# Fitting a minibinder to an Rrf2 family regulator

The site on this Rrf2 family transcriptional regulator from an Acidimicrobiia bacterium poses a problem of mixed chemistry. Its largely helical surface places leucines, valines, alanines and a tryptophan among acidic and basic side chains. A binder has to cover the nonpolar parts without leaving those charges buried and unpaired.

Target sequence: MRLELTSRTDLALRALRSLHDAGTRVKRADLAAELDTTPDFLARVVAPLVRQKWVTSERGPSGGYATDVSVASVSVFDLVAAIEGVPDESRCVLRSGPCDANERCALHDAWTRARNALTAELQTTRIID

Starting minibinder, 63 residues: DPESRFSEEDIERLVREFREEARIYMRLPGRAPNLSSEELEARVERLARPLLEELERLKRAQQ

Co-folded model of the target and the binder:
Amino acid sequence: MRLELTSRTDLALRALRSLHDAGTRVKRADLAAELDTTPDFLARVVAPLVRQKWVTSERGPSGGYATDVSVASVSVFDLVAAIEGVPDESRCVLRSGPCDANERCALHDAWTRARNALTAELQTTRIID
Amino acid sequence: DPESRFSEEDIERLVREFREEARIYMRLPGRAPNLSSEELEARVERLARPLLEELERLKRAQQ
């Protein structure tokens, strides 16, 4: 996990919350200014949210972004997965590349249990209260 | 090498990385207004303790 990836997820969360609080469609440039980012970077971060159907995007003079009602049920895990992708569970924690399925990494079981505990915590946490 | 050993530094790095990731993700959704620093660290430690205990057991088994 890298700090850069966390910054994208943070911006996505702030965007969702700002749109939810607004209760209306917000222009990309206005939302970007509110979130202290560029319209182009915001669009990249919002694209996966539109793909998930948590945000709707409309073109034209009255267009912009708005949240869908489904955003109320989005967990932290759902958001992280949408922005960062699902972690590759086959990757070895000590070696570059995947763990050999026929040769278990000495730390594989411990790491898997720790990751499962973190994942479970994130799945029970909603992004909108 | 399937029987390659891991160093004490490998263990320390893995635990440090896990704790840092847990902190980042638990603060990410804006839950900070409802979680004191003490509550956050307690949750991070709760998640990390099984990993620590398992790694210590594996380290001793290497000797």

All structures here are predictions, and the outcomes come from scoring their interfaces, not from measurement.

At the start, the binder's first helix lays L14 and F18 against target W111, and Y25 against target V80 and L122. Its second helix runs along target A110, A114 and A117. Each trial modifies the incumbent, the best design so far, and is compared with it. Substitutions always refer to the binder.

## 1. D1Y + M26A + E54K

D1, at the binder's N-terminus, has no stable contact. M26 rests on target E121, while E54 touches target A110 and forms a salt bridge with R113. Predicted affinity falls sharply, and the starting design remains the incumbent.

The variant cannot be placed on the target with confidence. Lysine may be repelled by R113, and alanine offers less packing surface than methionine, but the three substitutions cannot be judged separately.

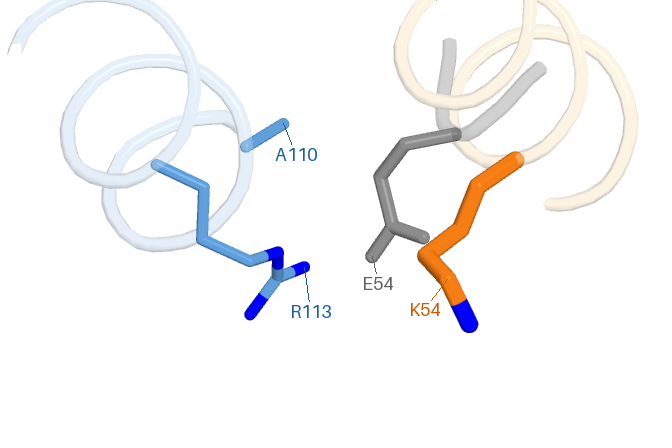
E54K near target A110 and R113, with the variant laid onto the earlier design's pose; in close-ups the old side chain is gray, the new one orange and target residues blue. Throughout, dashed lines are the polar contacts of just the one model drawn; the discussion ignores those that don't recur across predictions.

## 2. Y25R + L47V

Y25 in the first helix covers target V80 and L122, and L47 in the second covers target A117 and L118. The variant is a better predicted binder and becomes the incumbent, carrying both substitutions forward.

R25 keeps the tyrosine's contacts and adds a salt bridge to target E84. Arginine plausibly suits this spot because its hydrocarbon stem can pack while its tip reaches the acid. V47 keeps the leucine's partners and adds target E121, so either change could contribute. Elsewhere, binder P50 settles on target A110 and R113, binder R31 pairs with target D21, and binder E54 loses its salt bridge.

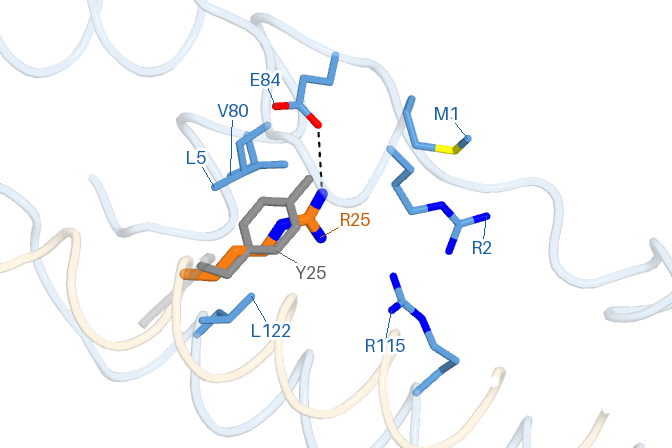
Y25R with nearby target residues, including V80, E84 and L122.

## 3. R31H

R31, in the loop between the binder's helices, pairs with target D21 but also lies against the like-charged target R17. Predicted affinity is essentially unchanged, and the incumbent stays.

H31 instead forms a hydrogen bond to target D129. Losing an attraction and a repulsion together may roughly cancel out.

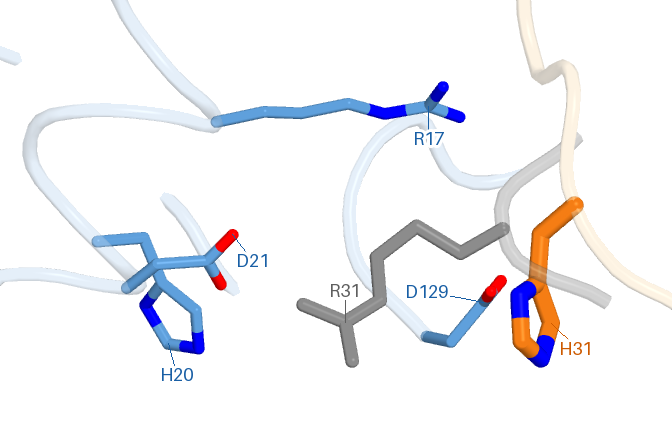
R31H among target R17, H20, D21 and D129.

## 4. L40K

L40 sits in the second helix and has no lasting contact with the target. The calculation strongly disfavors the substitution, so it is discarded.

K40 makes no stable contact either, and the bridge from binder R31 to target D21 disappears. These contacts hardly explain so large an effect. Perhaps the leucine supports the binder's own fold in a way that a charged residue cannot.

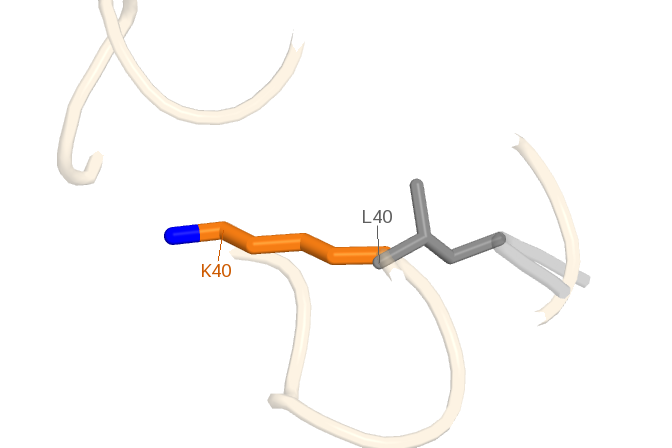
L40K, with no target residue close enough to be drawn.

## 5. E21L + V47L

Binder E21, in the first helix, has no consistent partner, while V47 touches target A117, L118 and E121. The predicted effect is negative, and neither change is kept.

L21 reaches target M1 and L118, while L47 holds only A117 and L118. Binder E54 regains its bridge to target R113, but binder F18, M26 and P50 lose contact with target R115, E121 and A110, respectively. The added nonpolar contact may come at the expense of packing elsewhere.

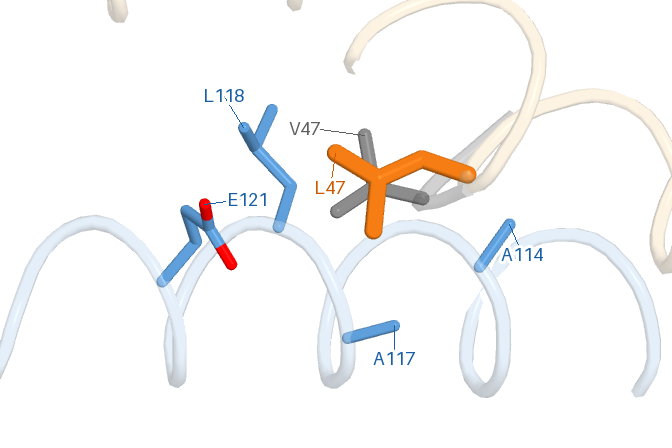
V47L beside target A114, A117, L118 and E121.

## 6. V47L + K59Y

V47 lies against target A117, L118 and E121, and K59, late in the second helix, has no regular partner. This variant is a poorer predicted binder, leaving the incumbent in place.

L47 again lacks the E121 contact, and Y59 finds no partner. The binder shifts, restoring its E54 salt bridge but losing the R31 bridge and lifting P50 off target A110 and R113. That shift may account for the result, though either substitution could cause it.

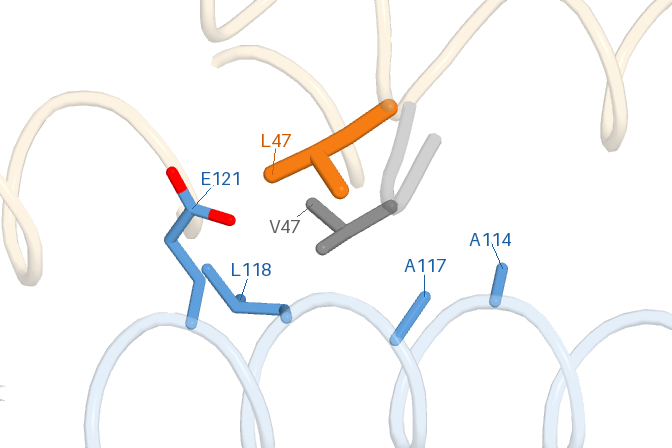
V47L with target A114, A117, L118 and E121.

## 7. S4K + P50A

S4 belongs to the binder's N-terminal loop and has no stable contact. P50, in the second helix, nestles against target A110, R113 and A114. Together the substitutions are expected to hurt badly, and both are dropped.

No reliable binding arrangement emerges. Proline's ring provides packing surface and can bend a helix, so alanine might alter both fit and shape. A role for K4 cannot be excluded.

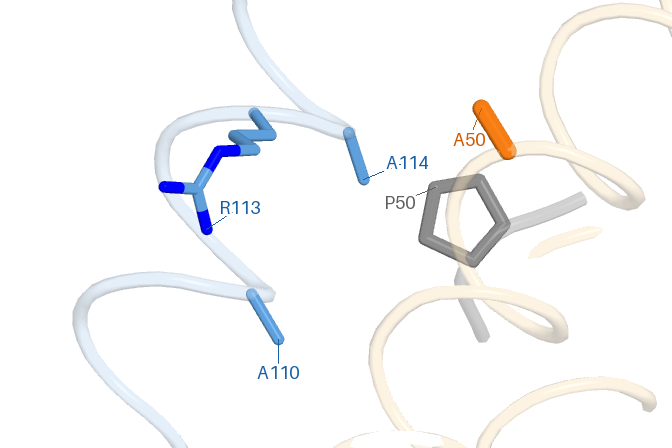
P50A next to target A110, R113 and A114.

## 8. S4H + E17L + R25W

Neither S4 nor the first-helix residue E17 engages the target consistently. R25 covers target V80 and L122 and pairs with E84. Predicted affinity falls, and the incumbent holds.

H4 grazes target E103 and R104, and L17 meets target W111. W25 still covers V80 and L122 but cannot form the salt bridge. The binder also shifts, with F6, F18 and M26 each losing a contact while E54 and L58 gain. The missing charge pair is a plausible cause, although it is not tested alone.

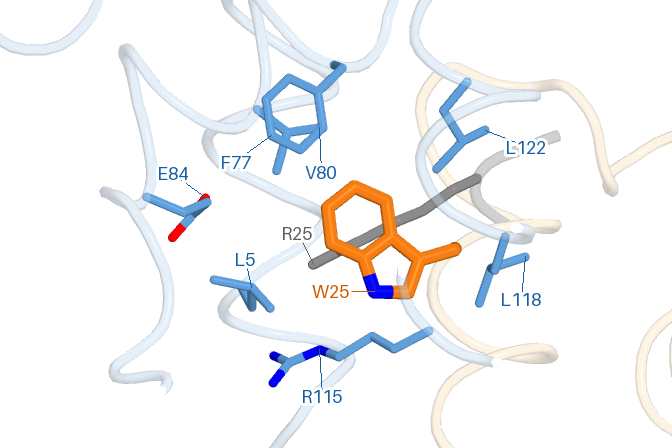
R25W among target residues including V80, E84, L118 and L122.

## 9. L51F

L51, in the second helix, sits against target A110, W111 and A114. Phenylalanine is disfavored by the calculation, so leucine stays.

F51 touches the same residues. Binder E21 and E54 gain contacts, but neighboring P50 loses target A110 and R113, and binder F18 loses target R115. The larger, rigid ring probably holds the helix slightly away from the target's alanines.

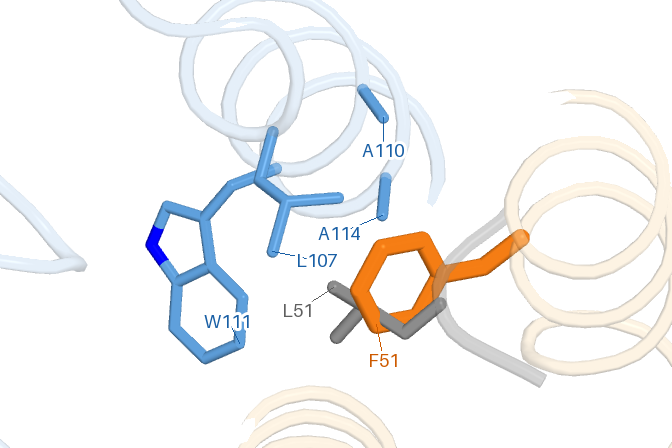
L51F with target L107, A110, W111 and A114.

## 10. P29Q

P29 ends the first helix, touching target V76 and T125 and making a backbone hydrogen bond with target R17. The substitution is expected to hurt and is not kept.

Q29 gives up that bond, but adds contact with target L122 and hydrogen bonds to T125 and the backbone of E121. The binder moves, regaining its E54 salt bridge while losing those of R31 and R43, along with P50's contact with target A110. Accommodating a longer polar side chain may cost more than its new bonds return.

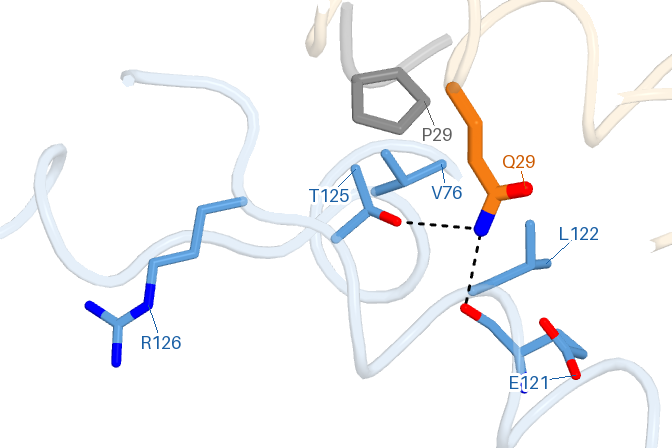
P29Q near target V76, E121, L122, T125 and R126.

## 11. L14F + E21V + L51M

L14 in the first helix contacts target V93 and W111, binder E21 has no fixed partner, and L51 contacts target A110, W111 and A114. The result is a much poorer predicted binder, and the incumbent is retained.

F14 adds target L107 and V21 meets target L3, but M51 loses W111. Binder A22 also leaves target L118, and binder F18 leaves R115. Reshaping two residues around the tryptophan may disturb the central packing, though no single substitution can be blamed.

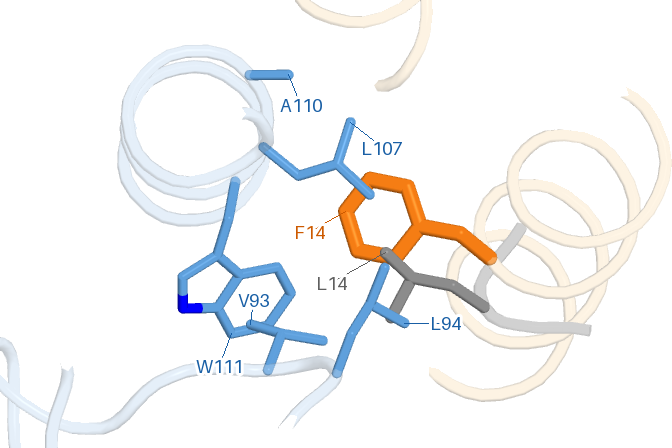
L14F among target V93, L94, L107, A110 and W111.

## 12. E3D + L14E + E21Q

Binder E3, in the N-terminal loop, and E21 lack stable contacts, while L14 rests on target V93 and W111. The predicted effect is about neutral, so the incumbent stays.

D3 and Q21 merely brush target R95 and R2, respectively. E14 lies against target V93, L94 and W111. An acid is surprising there, but its methylene groups may pack while its charge stays exposed. Binder R31 loses its salt bridge here too, suggesting that this pair is dispensable.

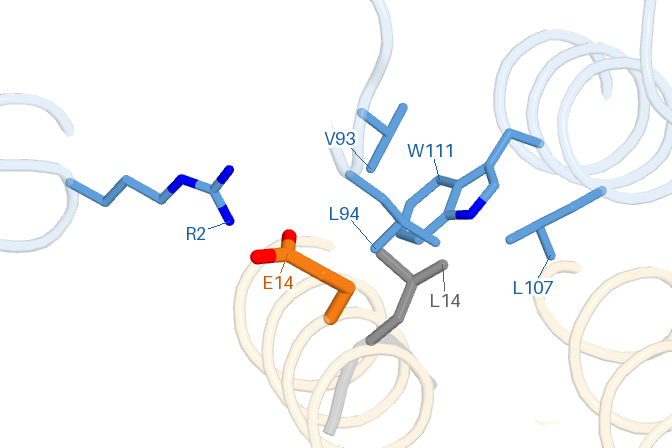
L14E beside target R2, V93, L94, L107 and W111.

## 13. E17D + I24M + R25N

All three positions are in the first helix. E17 has no lasting contact, I24 just grazes target L3, and R25 engages target V80, L122 and E84. Predicted affinity drops steeply, and the variant is set aside.

Its position on the target is too uncertain to read contacts from. Asparagine lacks arginine's reach and charge, and both asparagine and aspartate are weak helix formers. Either effect could contribute.

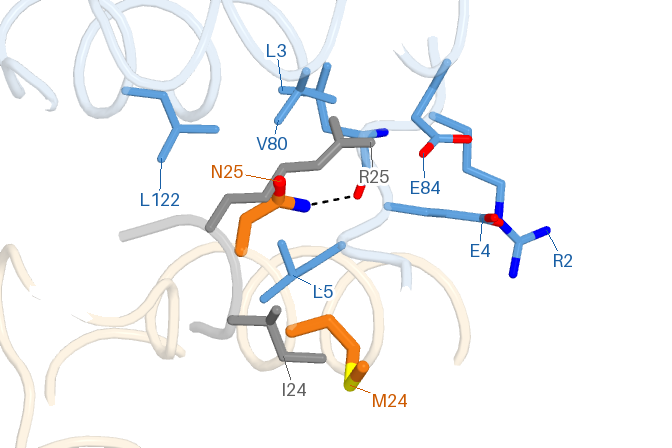
R25N and I24M near target residues including L3, V80, E84 and L122.

## 14. I24L

I24 makes only glancing contact with target L3. The calculation shows no clear preference, and isoleucine remains.

L24 leans on target E4 instead. The position appears peripheral enough that side-chain branching matters little.

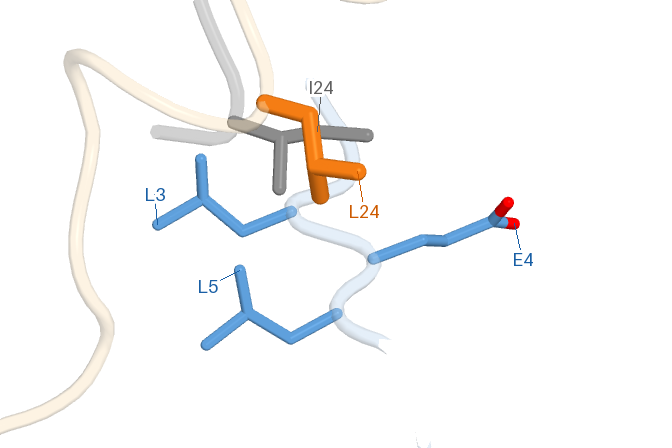
I24L alongside target L3, E4 and L5.

## 15. I24A + P29V + V47L

I24 skims target L3. P29 touches target V76 and T125 and hydrogen-bonds through its backbone with R17, while V47 touches target A117, L118 and E121. Predicted affinity rises, and all three substitutions pass into the new incumbent.

A24 brushes target T6, V29 keeps only T125, and L47 keeps A117 and L118. Binder R25 gains target L118, although the salt bridges from binder R31 to target D21 and binder R43 to target E121 are lost. The contacts do not readily explain the gain. Since V47L also appears in two poorer variants, its value may depend on context, or the other changes may outweigh it.

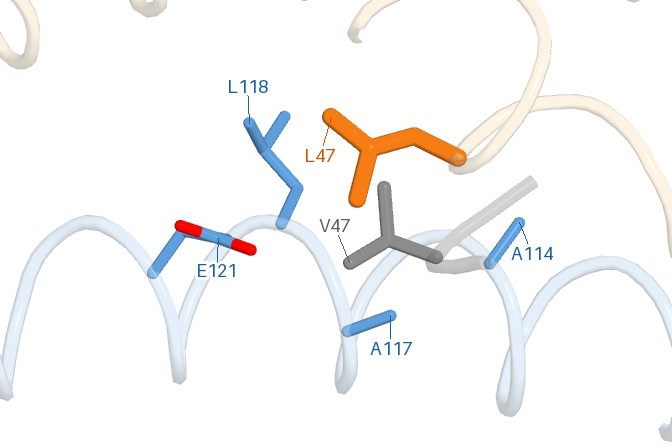
V47L near target A114, A117, L118 and E121.

## 16. E54D

In this incumbent, E54 in the second helix lies against target A106 and L107 without a salt bridge. The substitution is favored by the calculation and gives a new incumbent.

D54 touches target A110 and pairs with R113. Binder L58 gains target L107, while binder I11 leaves it and P50 loses A110 and R113. The shorter acid may place its charge more comfortably and leave room for L58. The bridge alone is unlikely to be the whole explanation, because E54 forms it in several poorer variants.

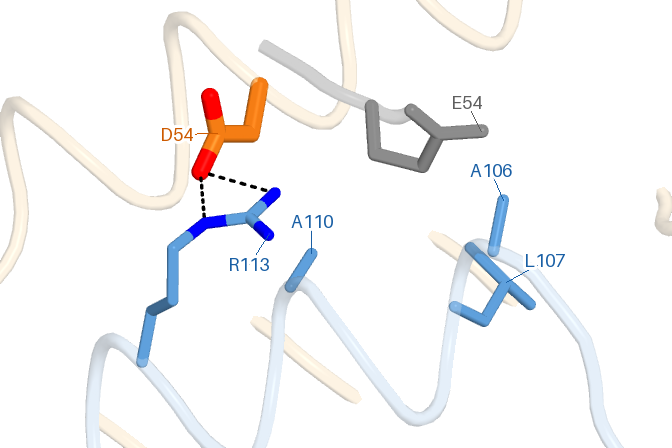
E54D with target A106, L107, A110 and R113.

## What this target wants from a binder

The best design comes from trial 16 and carries I24A, Y25R, P29V and E54D, with position 47 back at leucine. It is a far better predicted binder than the start, and its interface is modelled with confidence.

Final sequence: DPESRFSEEDIERLVREFREEARARMRLVGRAPNLSSEELEARVERLARPLLEDLERLKRAQQ

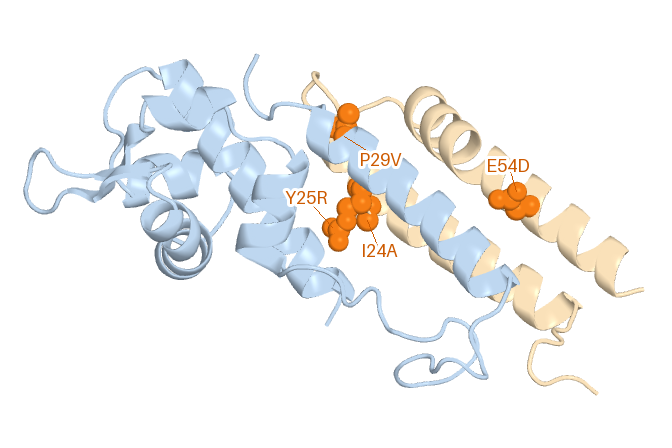
The final complex, with the target pale blue, the binder pale orange and side chains that differ from the start shown as orange spheres.

The predictions favor a nonpolar core along both binder helices. Binder L14 and F18 cover target W111, A22 and L47 meet target L118, and L51 fits against target A110 and A114, where leucine is preferred to phenylalanine. Binder F6 and L58 cover target L107, and L28 lies on target L13 and V76.

Around that core, the favored designs pair charges. Position 25 appears to suit a long, basic side chain that packs on target V80 and L122 while reaching E84, although it never changes alone. Position 54 favors a short acid facing target R113, and binder R46 pairs with target E121. Positions 24 and 31 are more forgiving.

The calculations argue against extra bulk at binder position 51, glutamine at 29 and lysine at 40, even though that position lies off the interface. Combined substitutions also suggest caution about placing a positive charge at 54, or replacing P50 or R25. Throughout, a new contact is worth weighing against what the rest of the predicted interface gives up to make it.